Side-chain replacements in a minibinder for ribonuclease P protein

The target is the ribonuclease P protein component from Chitinophagaceae.

Target sequence: MAKPFGLGKKEKLKSRKQIDTLFASGKSFTVFPIRVTYRFVSSADEHHAQIGVTVSKRYFKKAVDRNKVKRLLREAYRLQKAELAGQLQQSKLKAYLFFIYTDKTIASFDVFKTAMSACLRKLQNKLATVHEDTV

Starting binder: QNFGGDGEITEKEVRILLRENLESMDEYREMMRKAKGKEELAMLEEELADAENTLIVLMEFMKQFENQ

The two are predicted to dock like this:
């Protein structure tokens, strides 16, 4: 007794589904001391980035220090996110971004800003490449 | 210390990050039970909310390993 699939013989959704699968995987790069993992997806109603931040408990044993690092990451992103946000709206994409601090000491905010600026520029370039491939 | 360049995040990496994020959320909840003032409590509530957002993002990365 086999369970039916319940779908019958629907046409396979081939081209759009294959395109969505092509950029569904998470990819990463590093601009020390920040590692970025990113994923772009098609979205009907949300065209912006949603971000997470983290830092290793191995290097930062105190929650206060981890919270300080996370706040520095969020602030560096917040100050510089506007161009990427506009690009996502134009491309009708949502981004999931994950920023990981990879140094064992807390750098100055200038280091966070400079590294984040480079991260965001790389993301903008990757977004342009994904958009071209879907055309 | 050039970890990672461009590449794909692995399932093992995401599971480790999820576990650490859940542990941090538990730590924040315990610290909130012991908080001594409104400022500390508000700060911890903000950190817990941010950890919840991070959890959502990490779960989205986990989806790529569920659709084999």
């Amino acid at each position: 007794m086999a369970k039916p699939f319940g779908l019958g013989k629907k046409e396979k959704l081939k081209s759009r589904k294959q395109i969505d699968t092509l950029f569904a995987s998470g990819k990463s790069f590093t601009v020390f001391p920040i590692r970025v993992t990113y994923r772009f997806v098609s979205s009907a109603d949300e065209h912006h980035a949603q971000i997470g931040v983290t830092v290793s408990k191995r290097y930062f044993k105190k929650a206060v220090d981890r919270n300080k690092v996370k706040r520095l990451l969020r602030e560096a992103y917040r100050l510089q996110k506007a161009e990427l946000a506009g690009q996502l709206q134009q491309s009708k994409l949502k981004a999931y971004l994950f920023f990981i601090y990879t140094d064992k000491t807390i750098a100055s905010f200038d280091v966070f800003k400079t590294a984040m600026s480079a991260c965001l520029r790389k993301l903008q370039n990757k977004l342009a490449t994904v958009h071209e491939d879907t055309v | 210390q050039n970890f990672g360049g461009d590449g794909e995040i692995t399932e093992k990496e995401v599971r480790i990050l999820l576990r650490e994020n859940l542990e941090s959320m538990d730590e924040y909840r315990e610290m909130m039970r012991k908080a001594k003032g409104k400022e500390e409590l508000a700060m911890l509530e903000e950190e817990l909310a941010d950890a919840e957002n991070t959890l959502i993002v990490l779960m989205e990365f986990m989806k790529q390993f569920e659709n084999q």

All structures and binding effects here are computed rather than measured, and may be mistaken.

Variant 1. What consequence do I9Q and L58M have for the starting binder, our first parent sequence? Result: predicted binding becomes weaker, and neither is kept. In the binder's opening loop, Ile9 rests against target Gly26 and Thr37 and shares a backbone hydrogen bond with Gly26, whereas Gln9 finds no lasting partner. In helix 2, Met58 meets target Phe98 as leucine does. The binder shifts, gaining contacts through helix 1 but losing its loop's links to target Lys27 and Ser28. This pair alone cannot show which replacement is responsible.

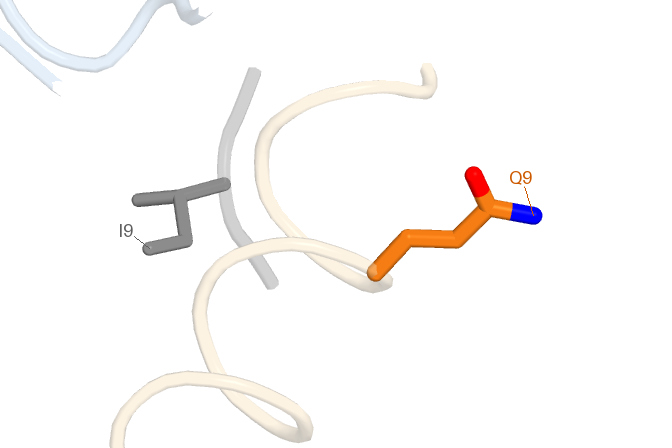
I9Q, with the old binder laid onto the new pose; close-ups show old side chains in gray, new ones in orange and target residues in blue, though none is near enough here. Throughout, dashed lines are the polar contacts of just the one model drawn; some don't hold up in repeat predictions, and the text doesn't count them.

Variant 2. Does I9A sacrifice binding strength? Result: yes, predicted strength is sacrificed, and the parent sequence stays. Ala9 only grazes target Gly26, Ser28 and Thr37, and the backbone hydrogen bond is gone. Alanine has the same backbone groups as isoleucine, so the larger side chain probably helps hold the loop where that bond can form.

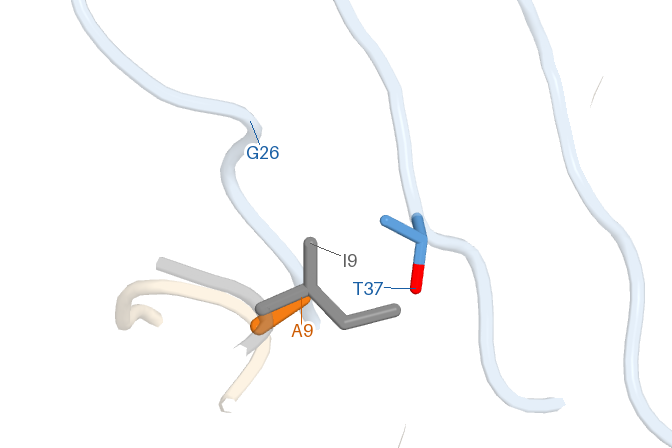
I9A beside target Gly26 and Thr37.

Variant 3. Is there any binding benefit from M43Q with Q64M? Result: no predicted benefit and no harm, so neither is adopted. Both lie in helix 2. Met43 only brushes target Arg71, and Gln43 has no regular partner. Met64 gives up glutamine's hydrogen bond to the backbone of target Gly26 but lies against Ser25, Gly26 and Arg39, so added packing may offset the lost bond.

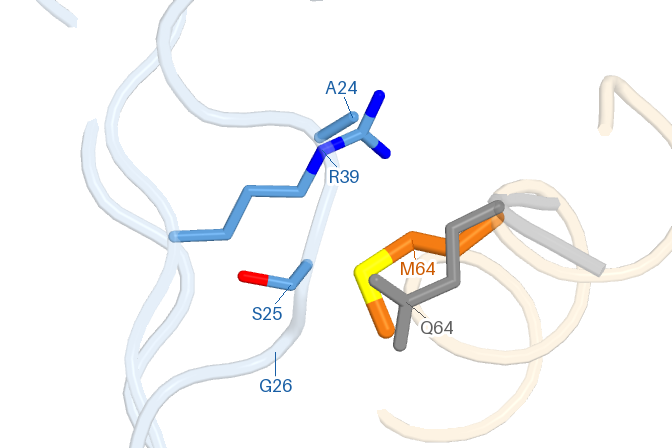
Q64M with target Ala24, Ser25, Gly26 and Arg39.

Variant 4. Does I9Q alone weaken the interaction with the target? Result: yes, it weakens the modelled interaction, and Ile9 stays. Gln9 touches target Thr37 and hydrogen-bonds to it, but the backbone bond to Gly26 disappears, as does the salt bridge from binder Glu8 to target Lys27. A new polar contact seems a poor exchange for a well-seated loop, and I9Q is costly even without L58M.

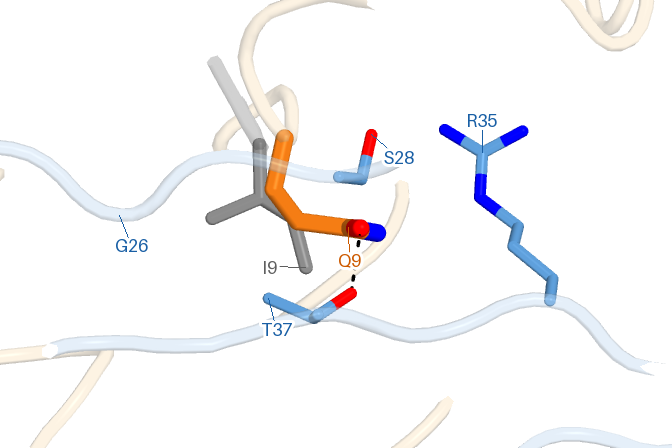
I9Q among target Gly26, Ser28, Arg35 and Thr37.

Variant 5. Would you expect I9N with E13W to loosen the binder's hold? Result: yes, the predicted hold loosens greatly, and both are dropped. The pair removes the binder's Ile9 side chain and the charge of Glu13, in helix 1, which pairs with target Arg35. The variant cannot be placed reliably on the target, so its new contacts are unknown and the cost cannot be divided between the replacements.

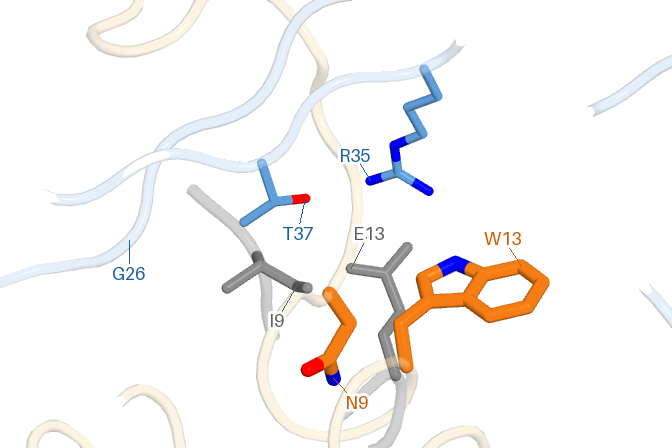
I9N and E13W, laid onto the earlier design's pose, with target Gly26, Arg35 and Thr37.

Variant 6. Should a variant carrying E60D and F61A bind worse than the parent sequence? Result: yes, it is predicted to bind far worse and is set aside. In helix 2 of the parent sequence, Glu60 forms a salt bridge with target Arg39, while Phe61 nestles among target Gly26, Thr37, Tyr38, Arg39 and Tyr96. No dependable bound arrangement emerges for the variant. Aspartate shortens the acid's reach and alanine removes the ring, and either could contribute.

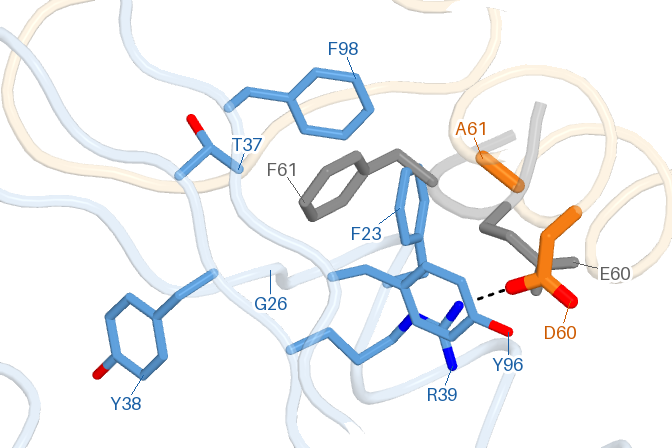
E60D and F61A, with target residues including Thr37, Tyr38, Arg39 and Tyr96.

Variant 7. What consequence does L17F have for binding? Result: predicted binding becomes stronger, and this variant becomes the parent sequence. Leu17, in helix 1, leans on target Phe98. Phe17 keeps that contact and also reaches target Thr54 and Ile100. The broader ring probably covers this largely nonpolar stretch of the target's strands more completely, shielding it from water.

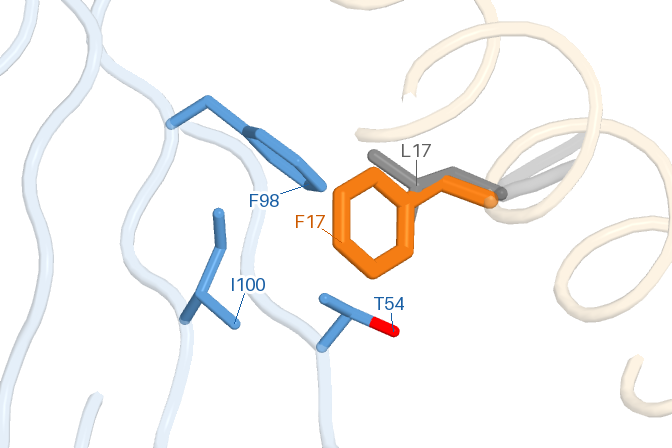
L17F with target Thr54, Phe98 and Ile100.

Variant 8. Does E60T sacrifice binding strength? Result: no, computed strength is about the same, and the parent sequence keeps Glu60. Thr60 cannot form the salt bridge with target Arg39, but it sits against that residue, hydrogen-bonds to it through the binder's backbone and still touches target Tyr96. The negative charge at this helix 2 position therefore appears dispensable.

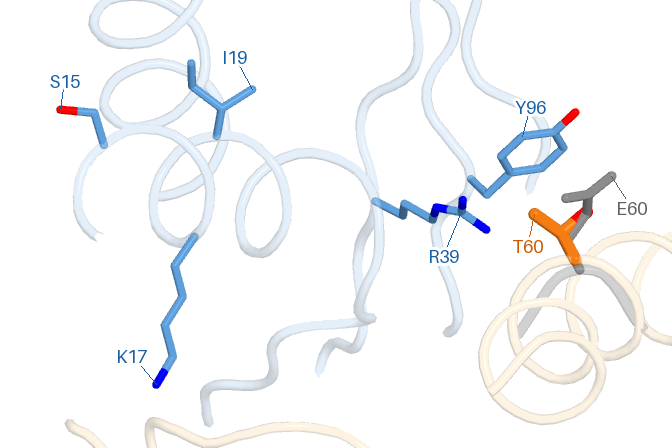
E60T, with target residues including Arg39 and Tyr96.

Variant 9. Is there any binding benefit from F3L with L58K? Result: none; the pair is a large predicted liability and is discarded. In the binder's loop, Phe3 touches target Lys122, whereas Leu3 ends up skimming target Arg35, Tyr59 and Thr102. Lys58 remains against target Phe98 and adds a hydrogen bond to target Thr54. Partly burying a charge there could be costly, but so could moving the loop.

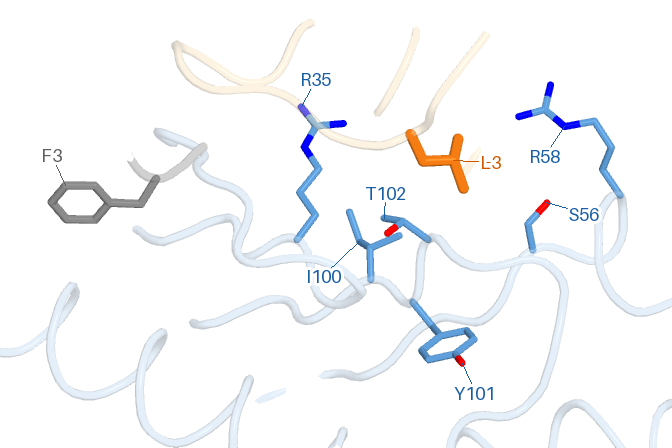
F3L, with the old binder laid onto the new pose and target residues including Arg35 and Thr102.

Variant 10. Does S24Q weaken the interaction? Result: no, the modelled interaction is essentially unaffected, and Ser24 stays. This helix 1 serine makes only glancing contact with target Lys57 and Lys70, and glutamine is just as loosely engaged with Arg66, Asn67 and Lys70. Extra length seems to add little when it finds no firm partner.

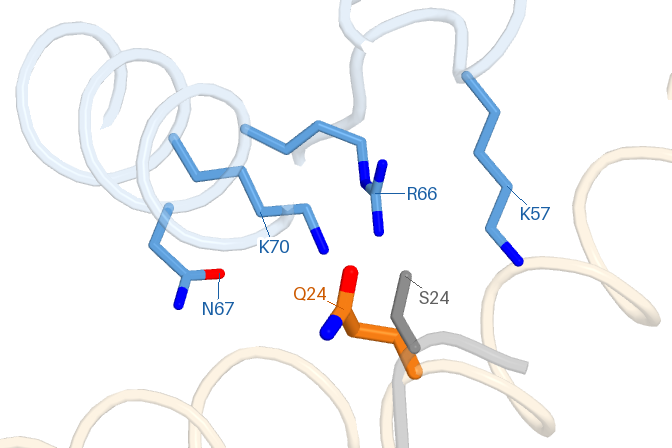
S24Q near target Lys57, Arg66, Asn67 and Lys70.

Variant 11. Would you expect I9S with E23S to loosen the binder's hold? Result: yes, the predicted hold is much looser, and neither is kept. In the current parent sequence, Ile9 lies against target Thr37 and Phe98, and Glu23 in helix 1 forms a salt bridge with target Lys57. Neither serine maintains a contact. This agrees with the other losses of Ile9, although the share due to E23S is unknown.

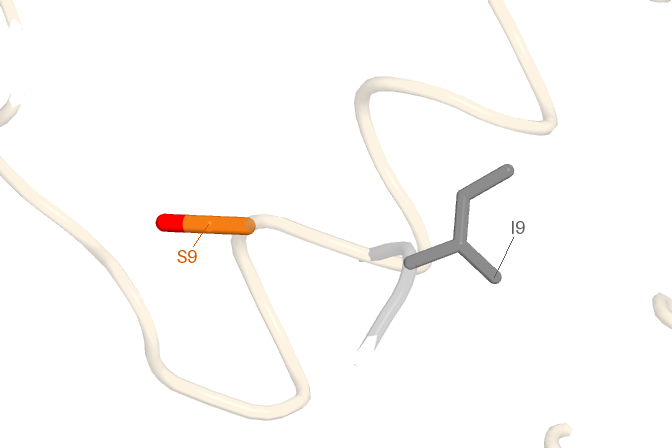
I9S, with the old binder laid onto the new pose and no target residue near enough to draw.

Variant 12. Should a variant with E20R and D50E bind worse than the parent sequence? Result: no, it is expected to bind about as well, and it is not carried forward. In helix 1, Glu20 rests on target Lys57, while Arg20 scarcely reaches Ser56 and Lys57. In helix 2, Glu50 stays against target Arg74 but lacks aspartate's salt bridge. The contacts thin out without an evident penalty, so they do not fully explain the result.

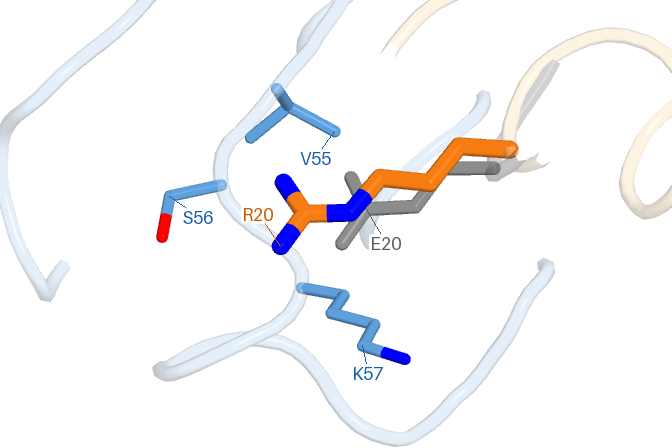
E20R beside target Val55, Ser56 and Lys57.

Variant 13. What consequence does D50S have for binding? Result: predicted binding becomes stronger, and Ser50 joins Phe17 in the parent sequence. Serine still touches target Arg74, with a hydrogen bond in place of the salt bridge. Binder Glu47 already pairs with that arginine, so a second acid may add little. A small neutral group may also be easier to draw out of water than aspartate or glutamate.

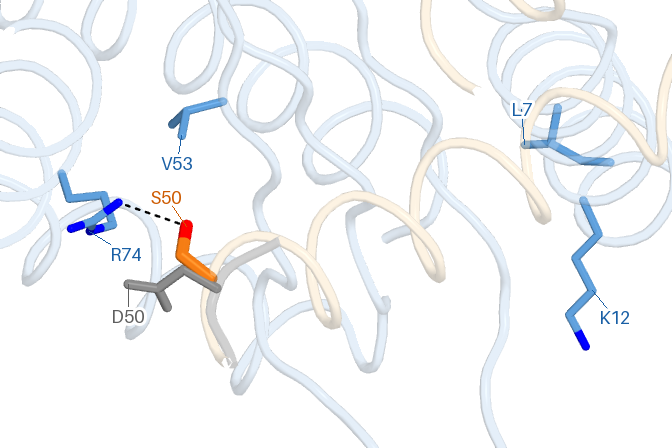
D50S with target Leu7, Lys12, Val53 and Arg74.

Variant 14. Do D6N and S50D together sacrifice binding strength? Result: yes, predicted strength falls, and the parent sequence stands. In the binder's loop, Asn6 matches aspartate's contacts, touching target Phe29 and bonding to the backbone of Thr30. Asp50 regains its salt bridge with target Arg74, and binder Met43 settles against target Arg71. Because S50D undoes the replacement isolated in variant 13, it is the likelier cause.

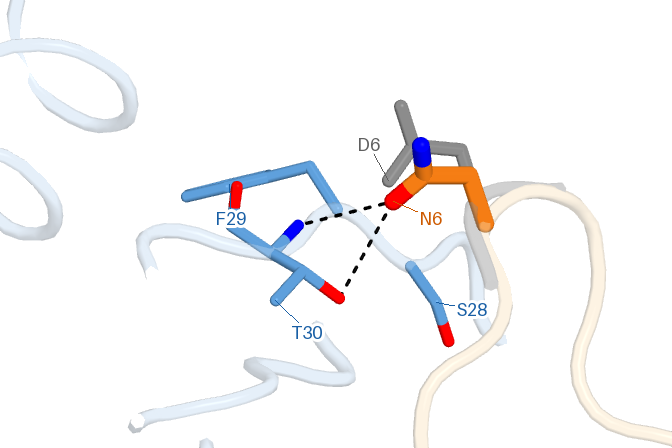
D6N beside target Ser28, Phe29 and Thr30.

Variant 15. Is there any binding benefit from N53H? Result: neither benefit nor harm is predicted, so Asn53 remains. At this helix 2 position, asparagine and histidine both make only faint contact with target Gln50 and Ile51. Neither side chain appears to carry much of the interface.

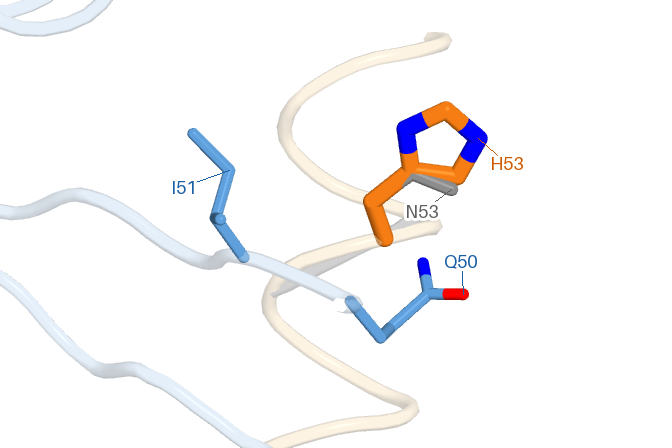
N53H near target Gln50 and Ile51.

Variant 16. Does F61Y weaken the interaction? Result: yes, the computed interaction weakens, and Phe61 is retained. Tyr61 hydrogen-bonds to the backbones of target Thr37, Tyr38 and Tyr96, but loses phenylalanine's close packing with Gly26, Tyr96 and Phe98. New contacts from binder Ile9 to target Phe98 and from binder Asn53 to target Gln50 do not make up the difference. Accommodating the hydroxyl may displace the ring from a better nonpolar fit.

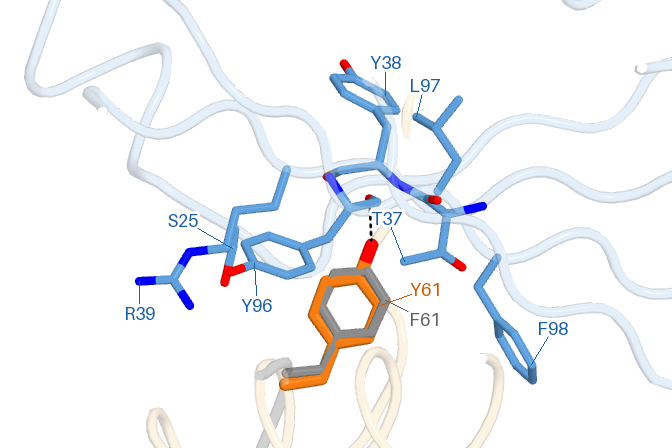
F61Y, with target residues including Thr37, Tyr38, Arg39, Tyr96 and Phe98.

Variant 17. Would you expect Y28L with E47D to loosen the binder's hold? Result: no, the predicted hold tightens, and both enter the parent sequence. In helix 1, Leu28 gives up tyrosine's hydrogen bonds to target Asn67 and Lys70 and only brushes Asn67. In helix 2, Asp47 loses contact with Asn67 but keeps the salt bridges to target Arg71 and Arg74. Binder Ser24 now hydrogen-bonds to Lys70, and binder Met43 rests on Arg71. Smaller side chains may let the helices settle better, though neither replacement can be credited alone.

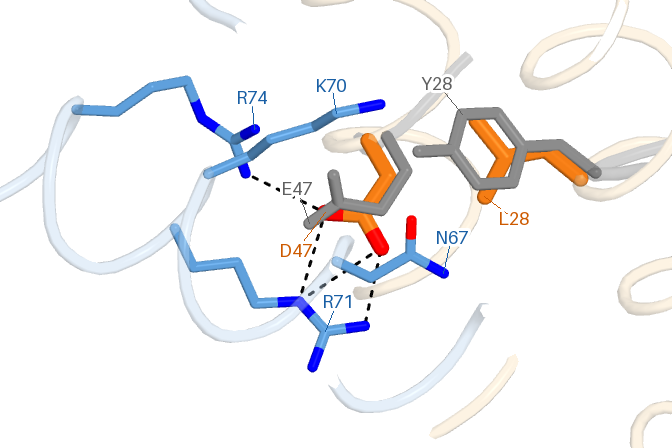
Y28L and E47D with target Asn67, Lys70, Arg71 and Arg74.

The best design overall is variant 17, which carries L17F, Y28L, E47D and D50S. Its interface is modelled with confidence, and it is predicted to bind far better than the starting binder.

Final binder: QNFGGDGEITEKEVRIFLRENLESMDELREMMRKAKGKEELAMLEEDLASAENTLIVLMEFMKQFENQ

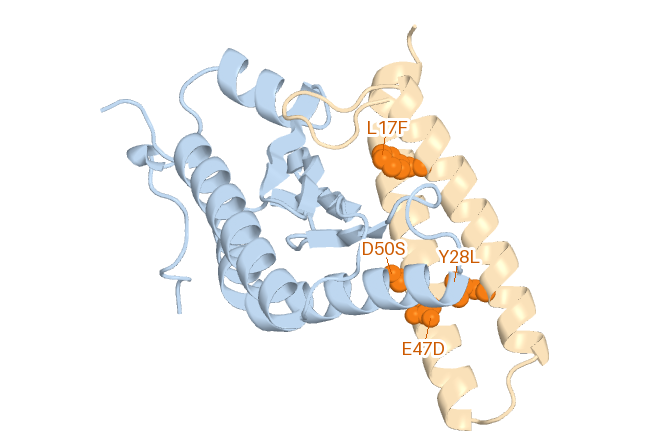
The whole final complex, with the target pale blue, the binder pale orange and the side chains that differ from the start as orange spheres.

Against this target, the predictions favor well-fitted nonpolar side chains on the target's strands and the neighboring loop. Binder position 9 does best with isoleucine against target Gly26 and Thr37, position 17 with phenylalanine across target Thr54, Phe98 and Ile100, and position 61 with phenylalanine beside target Thr37, Tyr38, Arg39 and Tyr96. Binder Leu58 also covers Phe98, although it is never replaced alone.

Along the target's positively charged helix, the predictions favor an acid at binder position 47 facing Arg71 and Arg74, and a small neutral hydrogen-bonding residue at position 50. Binder Asp47 and Leu28 are supported as a pair. Binder Glu13, Glu23 and Glu27 keep salt bridges to target Arg35, Lys57 and Arg66, with their separate contributions untested, while binder positions 24, 53 and 60 tolerate the single replacements tried.

The predictions argue against small or polar residues at binder position 9, tyrosine at 61 and a return to aspartate at 50. Paired replacements also suggest caution with alanine at 61 and lysine at 58. An added hydrogen bond or salt bridge does not by itself improve predicted binding, particularly when nonpolar packing is given up to make it.